# Shaping a minibinder for a Bacillota peptidase domain

The target is a Peptidase S24/S26A/S26B/S26C domain-containing protein from Bacillota.

Target sequence: MDHEIPVRIVDNQEYMKVVRSILEEGKEVPLVVTGNSMMPFLIGRRDQVLIKRIERPLKKGDIAFFQRENGQYIMHRIHFMRKDDRTGENQFYFIGDGQKNIEGPIKETRIFGVITGVLRKGKYLDEHTFTWRFFENIWRYVIPFRPLIIKIYSLFKR

Starting minibinder: MKMEEVIKELKKFPPDEVVIFPHPDENDGYFLYALLFFKDGKYFSLAFYFDKNGKLIKKRFYQ

Backbone model:
């Protein structure tokens, strides 16, 4: 029996609207990693992240999705947080795992999702995995050595 | 874009609705990331990778 499957081909803006609507339902949604800013933890084209709406206080080491003022959607790791002295609102400072430059302050209202897992070659990685815990807890303290570590990692990348 | 091969893979489920996000890839290729929705509220994803000539070179399934 033939039937037509409704298919929509969308750009990034429309795709992220679909993602955000799913997140508002409290569901996890997979997102393909498309760039290298989270290398070596995340590998573009190979990895998919699982994102969920924010249901607990964000912490250092979380990987979160936020929207810049220019509309770009960014997925980076929280490096540190502080409260705004004037408003008492949380301000977040982000860095990609493959980058050296910190981006912030980012208001909490611009952060719409947090990564709960990684799908890689049919395997699921989460907070119980050594690799996840290393990048979550240690990677931010080894910034001077990141170029060397990334170079070594790229020699073994498949 | 070779949608015939994509539709063939989608019919194996089949989903109730599909959203496809095309993205540039290396070497003038591209990939289609497909998010598959089901009436029971589940969804799965697939990625289809094409070279610069539009030939499908790789499929990835995520669950």
């Amino acid at each position: 029996m033939d039937h037509e499957i409704p298919v929509r081909i969308v750009d990034n803006q429309e795709y992220m609207k679909v993602v955000r609507s799913i997140l508002e339902e409290g569901k996890e949604v997979p997102l393909v990693v498309t760039g290298n800013s989270m290398m070596p933890f995340l590998i573009g084209r190979r990895d998919q992240v699982l994102i969920k709406r924010i249901e607990r206080p964000l912490k250092k080491g979380d990987i979160a999705f936020f929207q810049r003022e220019n509309g770009q959607y960014i997925m980076h790791r929280i490096h540190f947080m502080r409260k705004d002295d004037r408003t008492g609102e949380n301000q977040f400072y982000f860095i990609g795992d493959g980058q050296k430059n910190i981006e912030g302050p980012i208001k909490e209202t611009r952060i719409f999702g947090v990564i709960t897992g990684v799908l890689r070659k049919g395997k699921y990685l989460d907070e119980h995995t050594f690799t996840w815990r290393f990048f979550e807890n240690i990677w931010r303290y080894v910034i001077p050595f990141r170029p060397l570590i990334i170079k070594i990692y790229s020699l073994f990348k498949r | 874009m070779k949608m015939e091969e994509v539709i063939k893979e989608l019919k194996k489920f089949p989903p109730d609705e599909v959203v496809i996000f095309p993205h540039p890839d290396e070497n003038d290729g591209y990939f289609l990331y497909a998010l598959l929705f089901f009436k029971d509220g589940k969804y799965f994803s697939l990625a289809f990778y094409f070279d610069k000539n539009g030939k499908l070179i790789k499929k990835r399934f995520y669950q």

Every structure here is computed rather than measured, and each outcome reflects how a structure prediction model scores the interface.

## The first strand and its surroundings

What happens with E17L, which takes the binder's first-strand Glu17 out of its salt bridge with target Arg8?

Prediction: The mutant is inferior by the score, so the starting design remains the incumbent. Leu17 rests against target Pro6, a nonpolar contact that apparently cannot replace the charge pair.

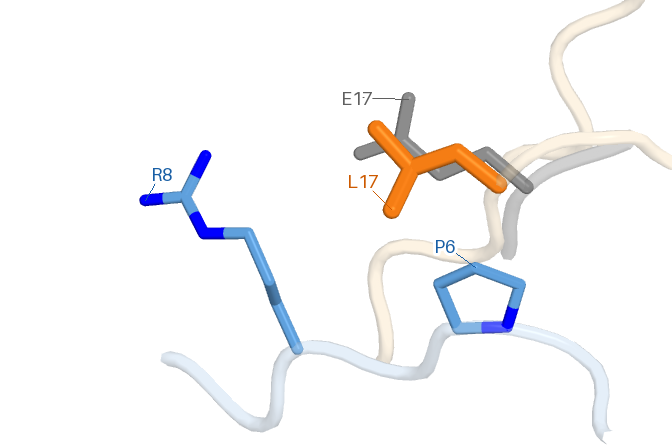
E17L beside target Pro6 and Arg8, with the old side chain gray, the new one orange and target residues blue. Each close-up shows one of several predicted models, with close polar atoms joined by dashes; the description keeps to bonds found in a majority of the models.

Binder Pro15 leans on target Ile5 from a loop, and first-strand Val19 meets target Val10. How do P15Q and V19Q fare together?

Prediction: They are predicted to diminish binding sharply, and the binder can no longer be placed reliably. Polar, flexible glutamines probably suit these greasy partners poorly, though either mutation could be responsible.

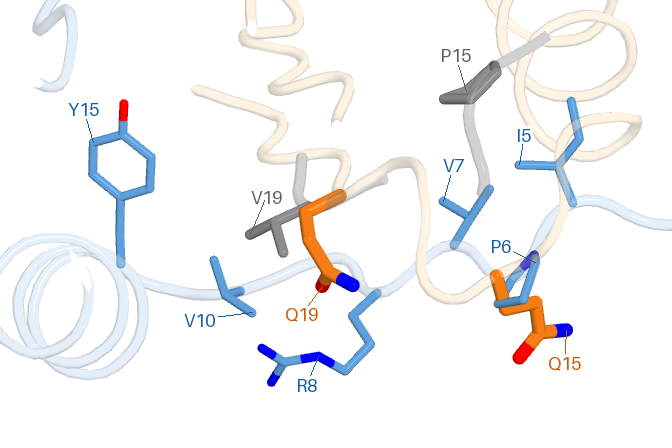
P15Q and V19Q overlaid on the incumbent's pose, near target residues including Ile5 and Val10.

What about P22S with F37V? Binder Pro22, on the first strand, touches target Ile9, while second-strand Phe37 covers Val18 and Ile22 on a target helix.

Prediction: This is a poorer predicted binder, with an uncertain pose. Both mutations remove nonpolar surface, which may loosen the fit.

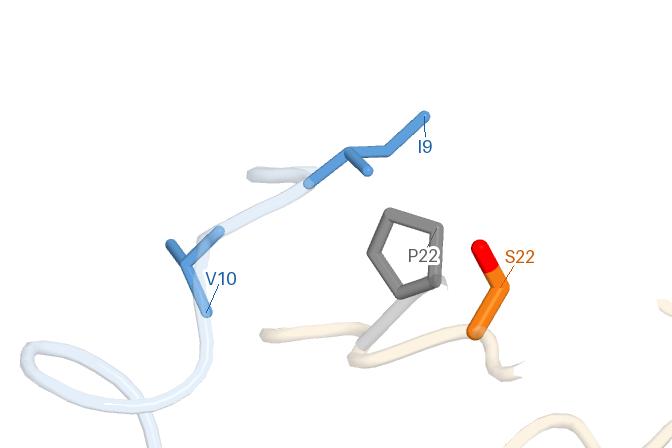
P22S with target Ile9 and Val10.

Lys11, in the binder's helix, grazes target Ile5, and second-strand Tyr33 sits against target Tyr15, Leu31 and Val32. What do K11V and Y33M do?

Prediction: The pair is predicted to be very harmful, and no dependable pose emerges. Losing the broad aromatic ring could matter, as could valine's reluctance to form a helix.

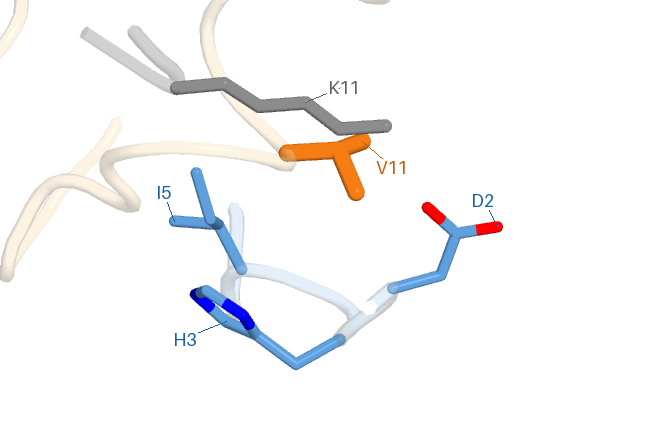
K11V overlaid on the incumbent's pose, with target Asp2, His3 and Ile5.

Binder Asp16 opens the first strand and just brushes target Pro6, as fourth-strand Arg60 does target Lys121. What follows from D16P and R60K?

Prediction: By the score, the mutant is far inferior, and its placement is unreliable. Such faint original contacts do not explain the drop.

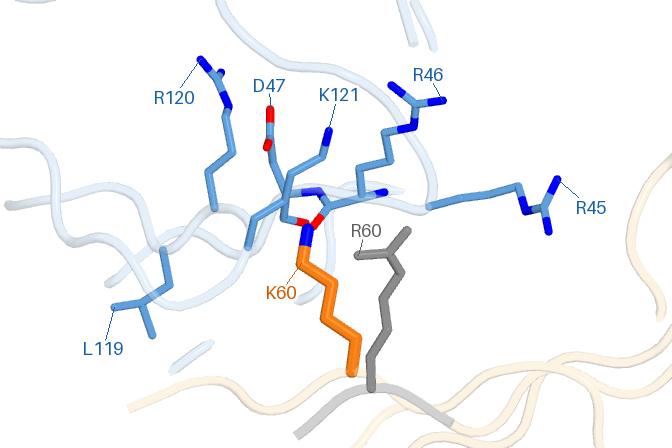
R60K overlaid on the incumbent's pose, near target residues including Asp47 and Lys121.

And D16V alone, at that same position skimming target Pro6?

Prediction: It is a much poorer predicted binder, again without a trustworthy pose. Asp16 therefore matters in its own right, perhaps because its short, charged side chain supports the turn into the strand.

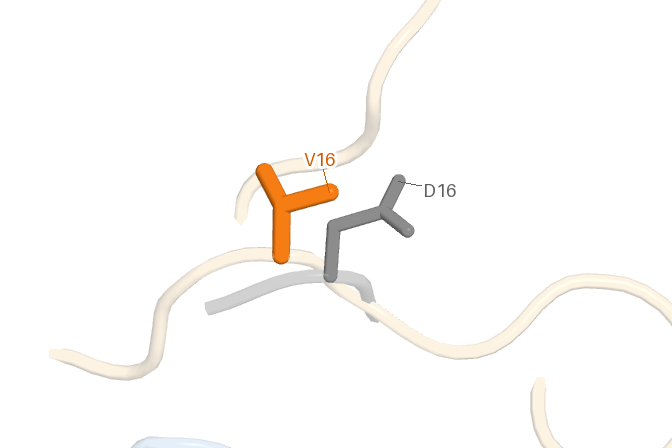
D16V overlaid on the incumbent's pose, with no target residue close enough to draw.

Binder Phe21 lies on the first strand against target Asp11, Asn12 and Tyr15. What does F21L change?

Prediction: The swap is predicted to be harmless but brings no clear gain, and the incumbent stays. Leu21 reaches the same partners, suggesting that a sizeable nonpolar side chain serves here without being aromatic.

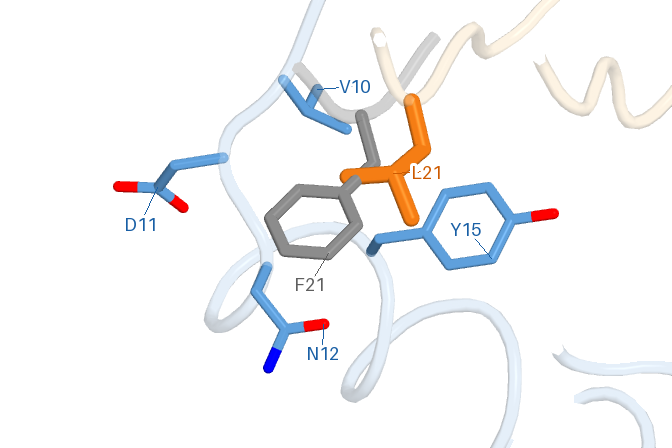
F21L with target Val10, Asp11, Asn12 and Tyr15.

## The sheet and the C-terminal tail

Ala34, on the binder's second strand, has no consistent contact with the target. What comes of A34T?

Prediction: It is predicted to boost binding, and the mutant becomes the incumbent. Thr34 reaches target Val32, and binder Val19 gains contacts with target Arg8, Tyr15 and Val18, although binder Tyr43 leaves target Lys27. Threonine favors strands and is larger than alanine, so it may both steady the sheet and fill a gap.

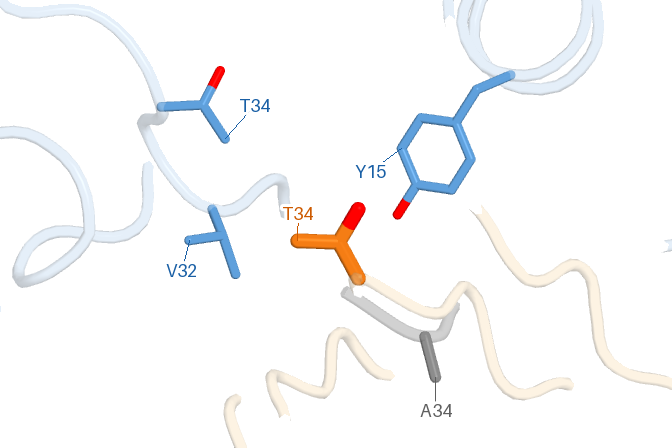
A34T with target Tyr15, Val32 and Thr34, the earlier binder overlaid on the mutant's pose.

Binder Ser45 meets target Pro30 from the third strand, while terminal Gln63 lightly touches target Gln48 and Leu119. How do S45L and Q63N perform?

Prediction: The mutant is far inferior by the score and has no reliable placement. Leucine may be too bulky for the space beside target Pro30, but this pair cannot establish that.

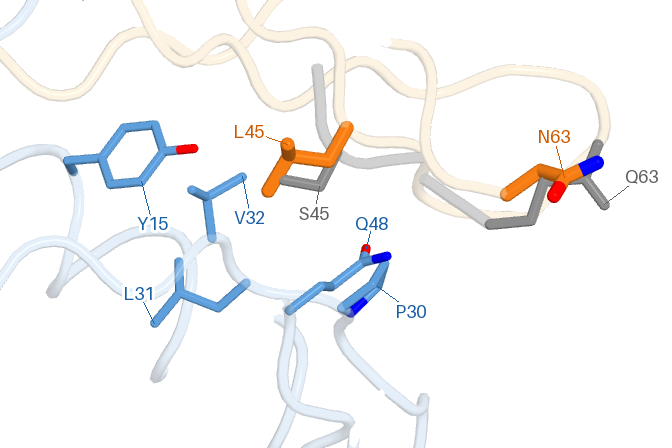
S45L and Q63N overlaid on the incumbent's pose, near target residues including Pro30 and Gln48.

What if D16F and Q63L put nonpolar groups where Asp16 grazes target Pro6 and Gln63 grazes target Gln48 and Leu119?

Prediction: Together they are predicted to be very harmful. Phe16 still hardly reaches target Pro6, and Leu63 finds no lasting partner. Binder Tyr62 gains target Pro30, but binder Pro15, Val19 and His23 lose target Ile5, Arg8 and Thr34, respectively. This fits a structural role for Asp16.

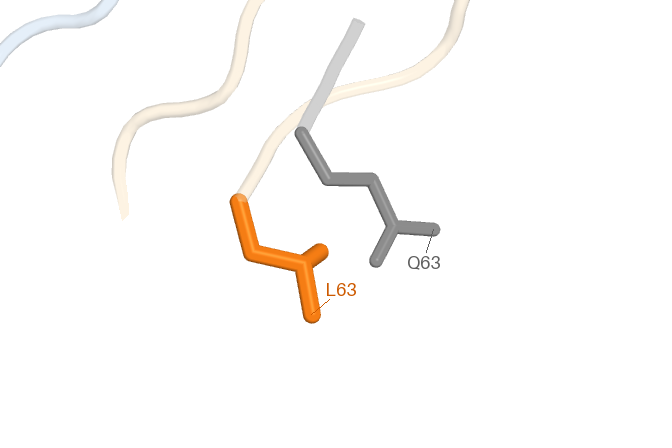
Q63L, with no target residue close enough to draw.

Binder Val18 forms backbone hydrogen bonds with target Pro6 and Arg8 and nestles against target Val7. What does V18I do alongside Q63N, which shortens the tail residue brushing target Gln48 and Leu119?

Prediction: The result is a better predicted binder, and both mutations are carried forward. Ile18 keeps valine's contacts, while Asn63 has no steady partner. Binder Lys11 and Ile20 gain target Ile5 and Ile9, and binder Glu17 regains its salt bridge with target Arg8, though binder Met3 and Val19 lose contacts.

Isoleucine may seat the paired strands more snugly, but its effect is not isolated. Since Q63N is tolerated here, S45L becomes the likelier cause of the earlier drop.

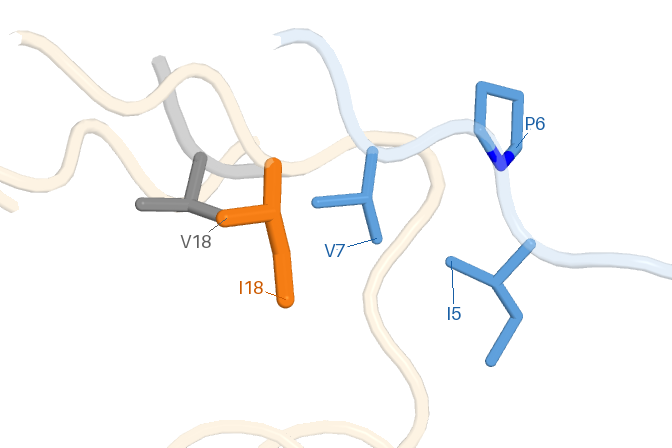
V18I with target Ile5, Pro6 and Val7.

## Around the target's helix and its Arg45 loop

In this incumbent, binder Tyr33 has no regular partner. Third-strand Tyr43 lies against target Ile22 and Lys27 and hydrogen-bonds to the backbone of target Glu28. Where do Y33N and Y43K lead?

Prediction: They are predicted to diminish binding greatly. The binder shifts, with Asn33 touching target Tyr15 and Val32, and Lys43 keeping target Ile22 while forming a salt bridge with target Glu25. These contacts seemingly cannot replace what one or both tyrosines provide.

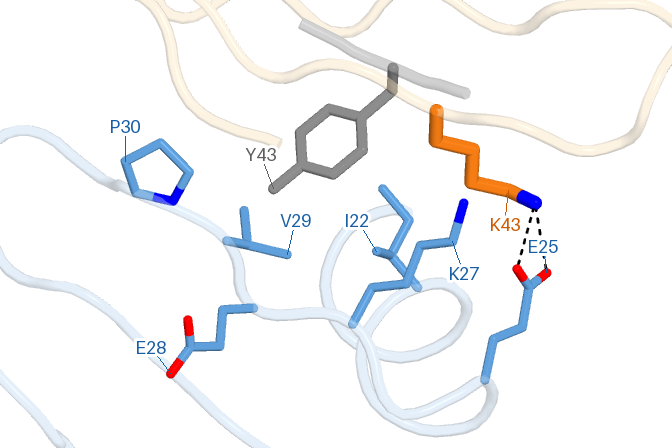
Y43K in the double mutant, near target residues including Ile22, Glu25, Lys27 and Glu28.

What does Y43K do by itself to that site at target Ile22, Lys27 and Glu28?

Prediction: Alone, it still makes a much poorer predicted binder. Lys43 touches target Ile22, hydrogen-bonds to target Ser21 and pairs with target Glu25, while binder Phe38 loses target Ile22. An exposed salt bridge is probably worth less here than a rigid ring that offers both packing and a hydrogen bond to the backbone.

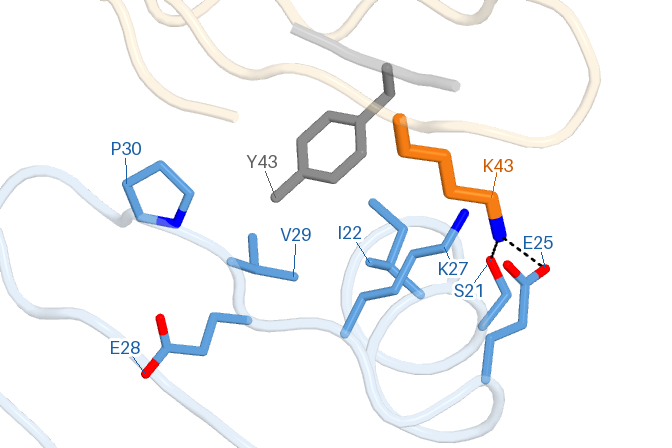
Y43K near target residues including Ser21, Ile22, Glu25 and Glu28.

Binder Phe21 now spans target Val10, Asp11, Asn12 and Tyr15. Glu26, in a binder loop, touches target Arg45 and hydrogen-bonds to the backbone of target Gly35. How do F21V and E26R compare?

Prediction: The pair is inferior by the score. Val21 retains only target Tyr15, and Arg26 bonds to the backbone of target Thr34 while staying beside target Arg45. Valine may lack the reach that leucine preserves, or the neighboring positive charges may repel.

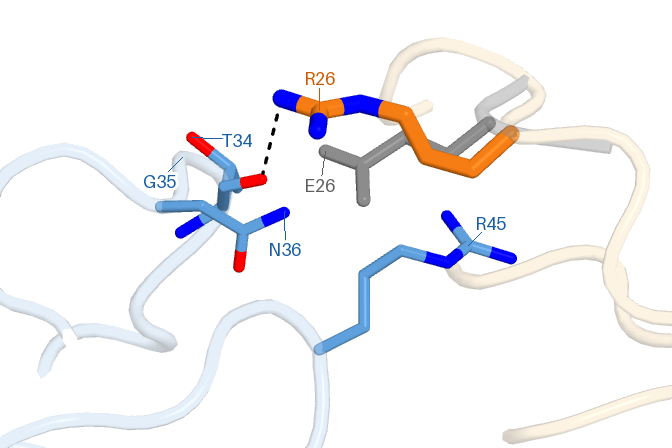
E26R with target Thr34, Gly35, Asn36 and Arg45.

Phe38, on the binder's second strand, presses against target Ile22. What is the effect of F38V?

Prediction: This mutation is predicted to be very harmful. Val38 makes no stable contact, and farther away, binder Pro24 and Glu26 lose their hold on target Arg45. The large ring probably bridges a distance to the helix that valine cannot.

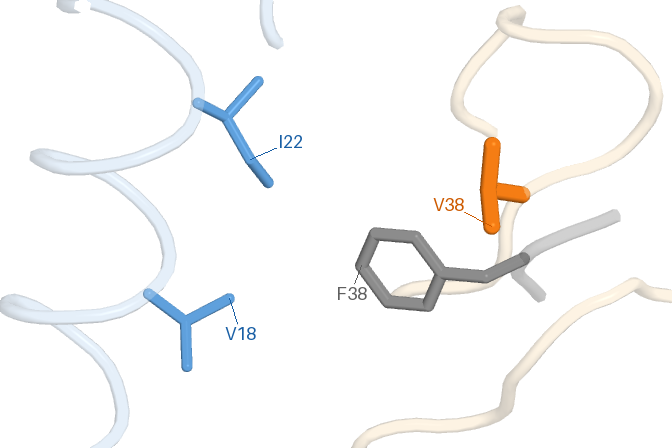
F38V with target Val18 and Ile22.

Binder Thr34 now touches target Tyr15, while Tyr43 holds target Ile22, Lys27 and Glu28. What if T34F adds a ring as Y43V removes one?

Prediction: The score rates this mutant far inferior. Phe34 spreads over target Tyr15, Val32 and Thr34, but Val43 keeps only target Ile22. Given Y43K, losing the tyrosine is a plausible cause, although crowding by Phe34 could contribute.

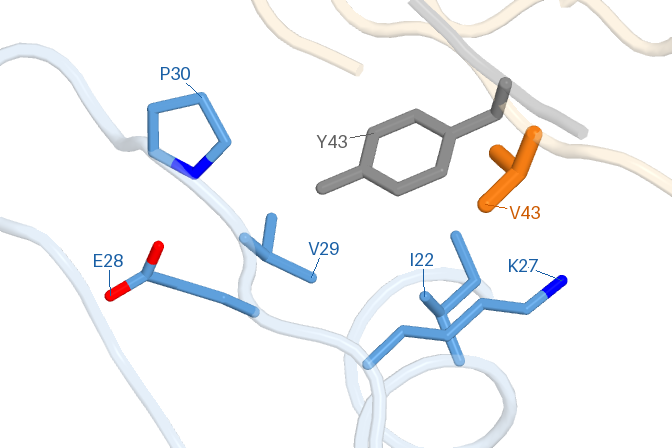
Y43V with target Ile22 and Lys27 through Pro30.

## The first and second strands

Binder Pro22 rests on target Ile9, and second-strand Phe31 skims target Arg45. How does the design respond to P22F and F31E?

Prediction: It becomes a far poorer predicted binder. Phe22 gives up target Ile9 and only grazes target Val10, while Glu31 scarcely meets target Arg45 despite its opposite charge. Both mutants lacking Pro22 fare badly, hinting that its compact ring matters, but neither changes it alone.

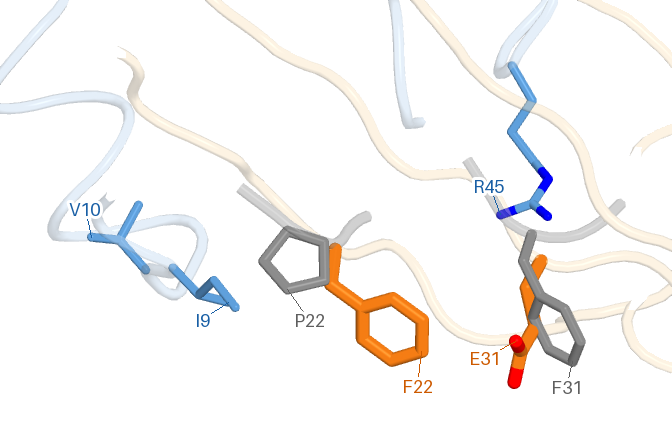
P22F and F31E with target Ile9, Val10 and Arg45.

Pro14, in the loop before the binder's first strand, brushes target Ile5, and second-strand Leu35 has no steady partner. What do P14E and L35I bring?

Prediction: They are predicted to be helpful, and both join the incumbent. Glu14 and Ile35 only graze target Ile5 and Tyr15, respectively. Nearby, binder Thr34 gains a hydrogen bond to target Tyr15 and binder Leu36 meets target Ile22, though some contacts with target Ile9, Gly35 and Arg45 disappear. The benefit looks indirect, perhaps from strand-favoring isoleucine positioning its neighbors, but neither mutation can be credited alone.

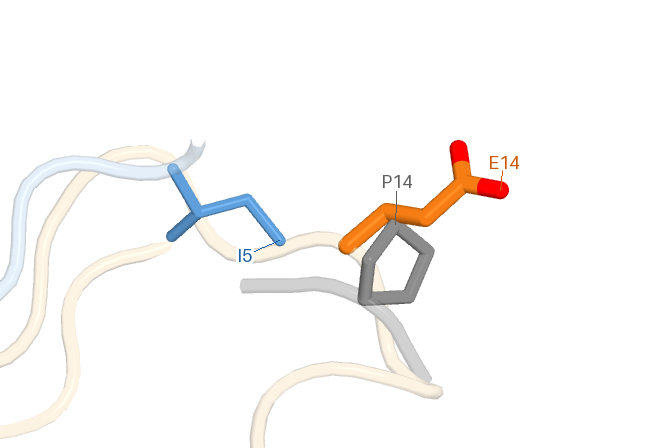
P14E with target Ile5.

## What this target wants from a binder

The best design overall carries P14E, V18I, A34T, L35I and Q63N. It is far superior to the start by the score, and its interface is predicted with confidence.

Final minibinder: MKMEEVIKELKKFEPDEIVIFPHPDENDGYFLYTILFFKDGKYFSLAFYFDKNGKLIKKRFYN

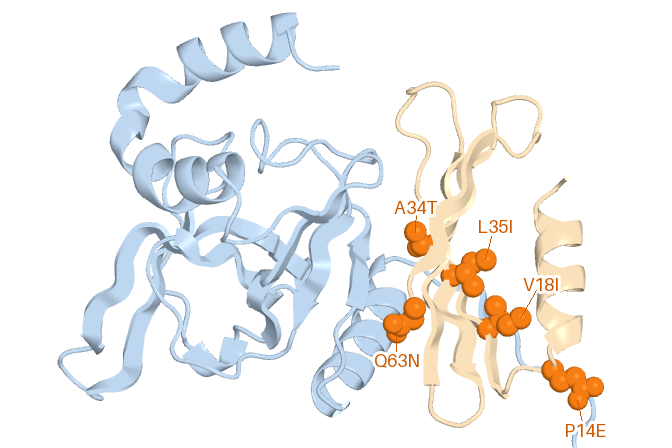
The final complex, with the target pale blue, the binder pale orange and side chains that differ from the start as orange spheres.

The predictions favor a binder that pairs a strand with the target's. Binder Ile18 and Ile20 supply backbone hydrogen bonds along target Pro6, Arg8 and Val10, and their branched, nonpolar side chains cover target Val7. Beside them, binder position 17 prefers an acid facing target Arg8, and position 21 accepts phenylalanine or leucine.

They also favor a broad nonpolar surface against the target helix at Tyr15, Val18 and Ile22, provided by binder Leu36, Phe38 and Tyr43. Single mutations give the strongest support for the two aromatic rings. Threonine suits binder position 34, where it touches target Val32 and hydrogen-bonds to target Tyr15. Small Ser45 and aromatic Tyr62 of the binder meet target Pro30, while binder Glu26, Asp28, Tyr30 and Tyr49 surround target Arg45 with acids and rings.

The modelled results argue against shrinking binder Phe38, trading Tyr43 for a salt bridge, or making Glu17 or Asp16 nonpolar, even though Asp16 hardly touches the target. On the weaker evidence of paired mutations, they also discourage bulk at binder position 45, polar residues at 15 and 19, and replacing Pro22.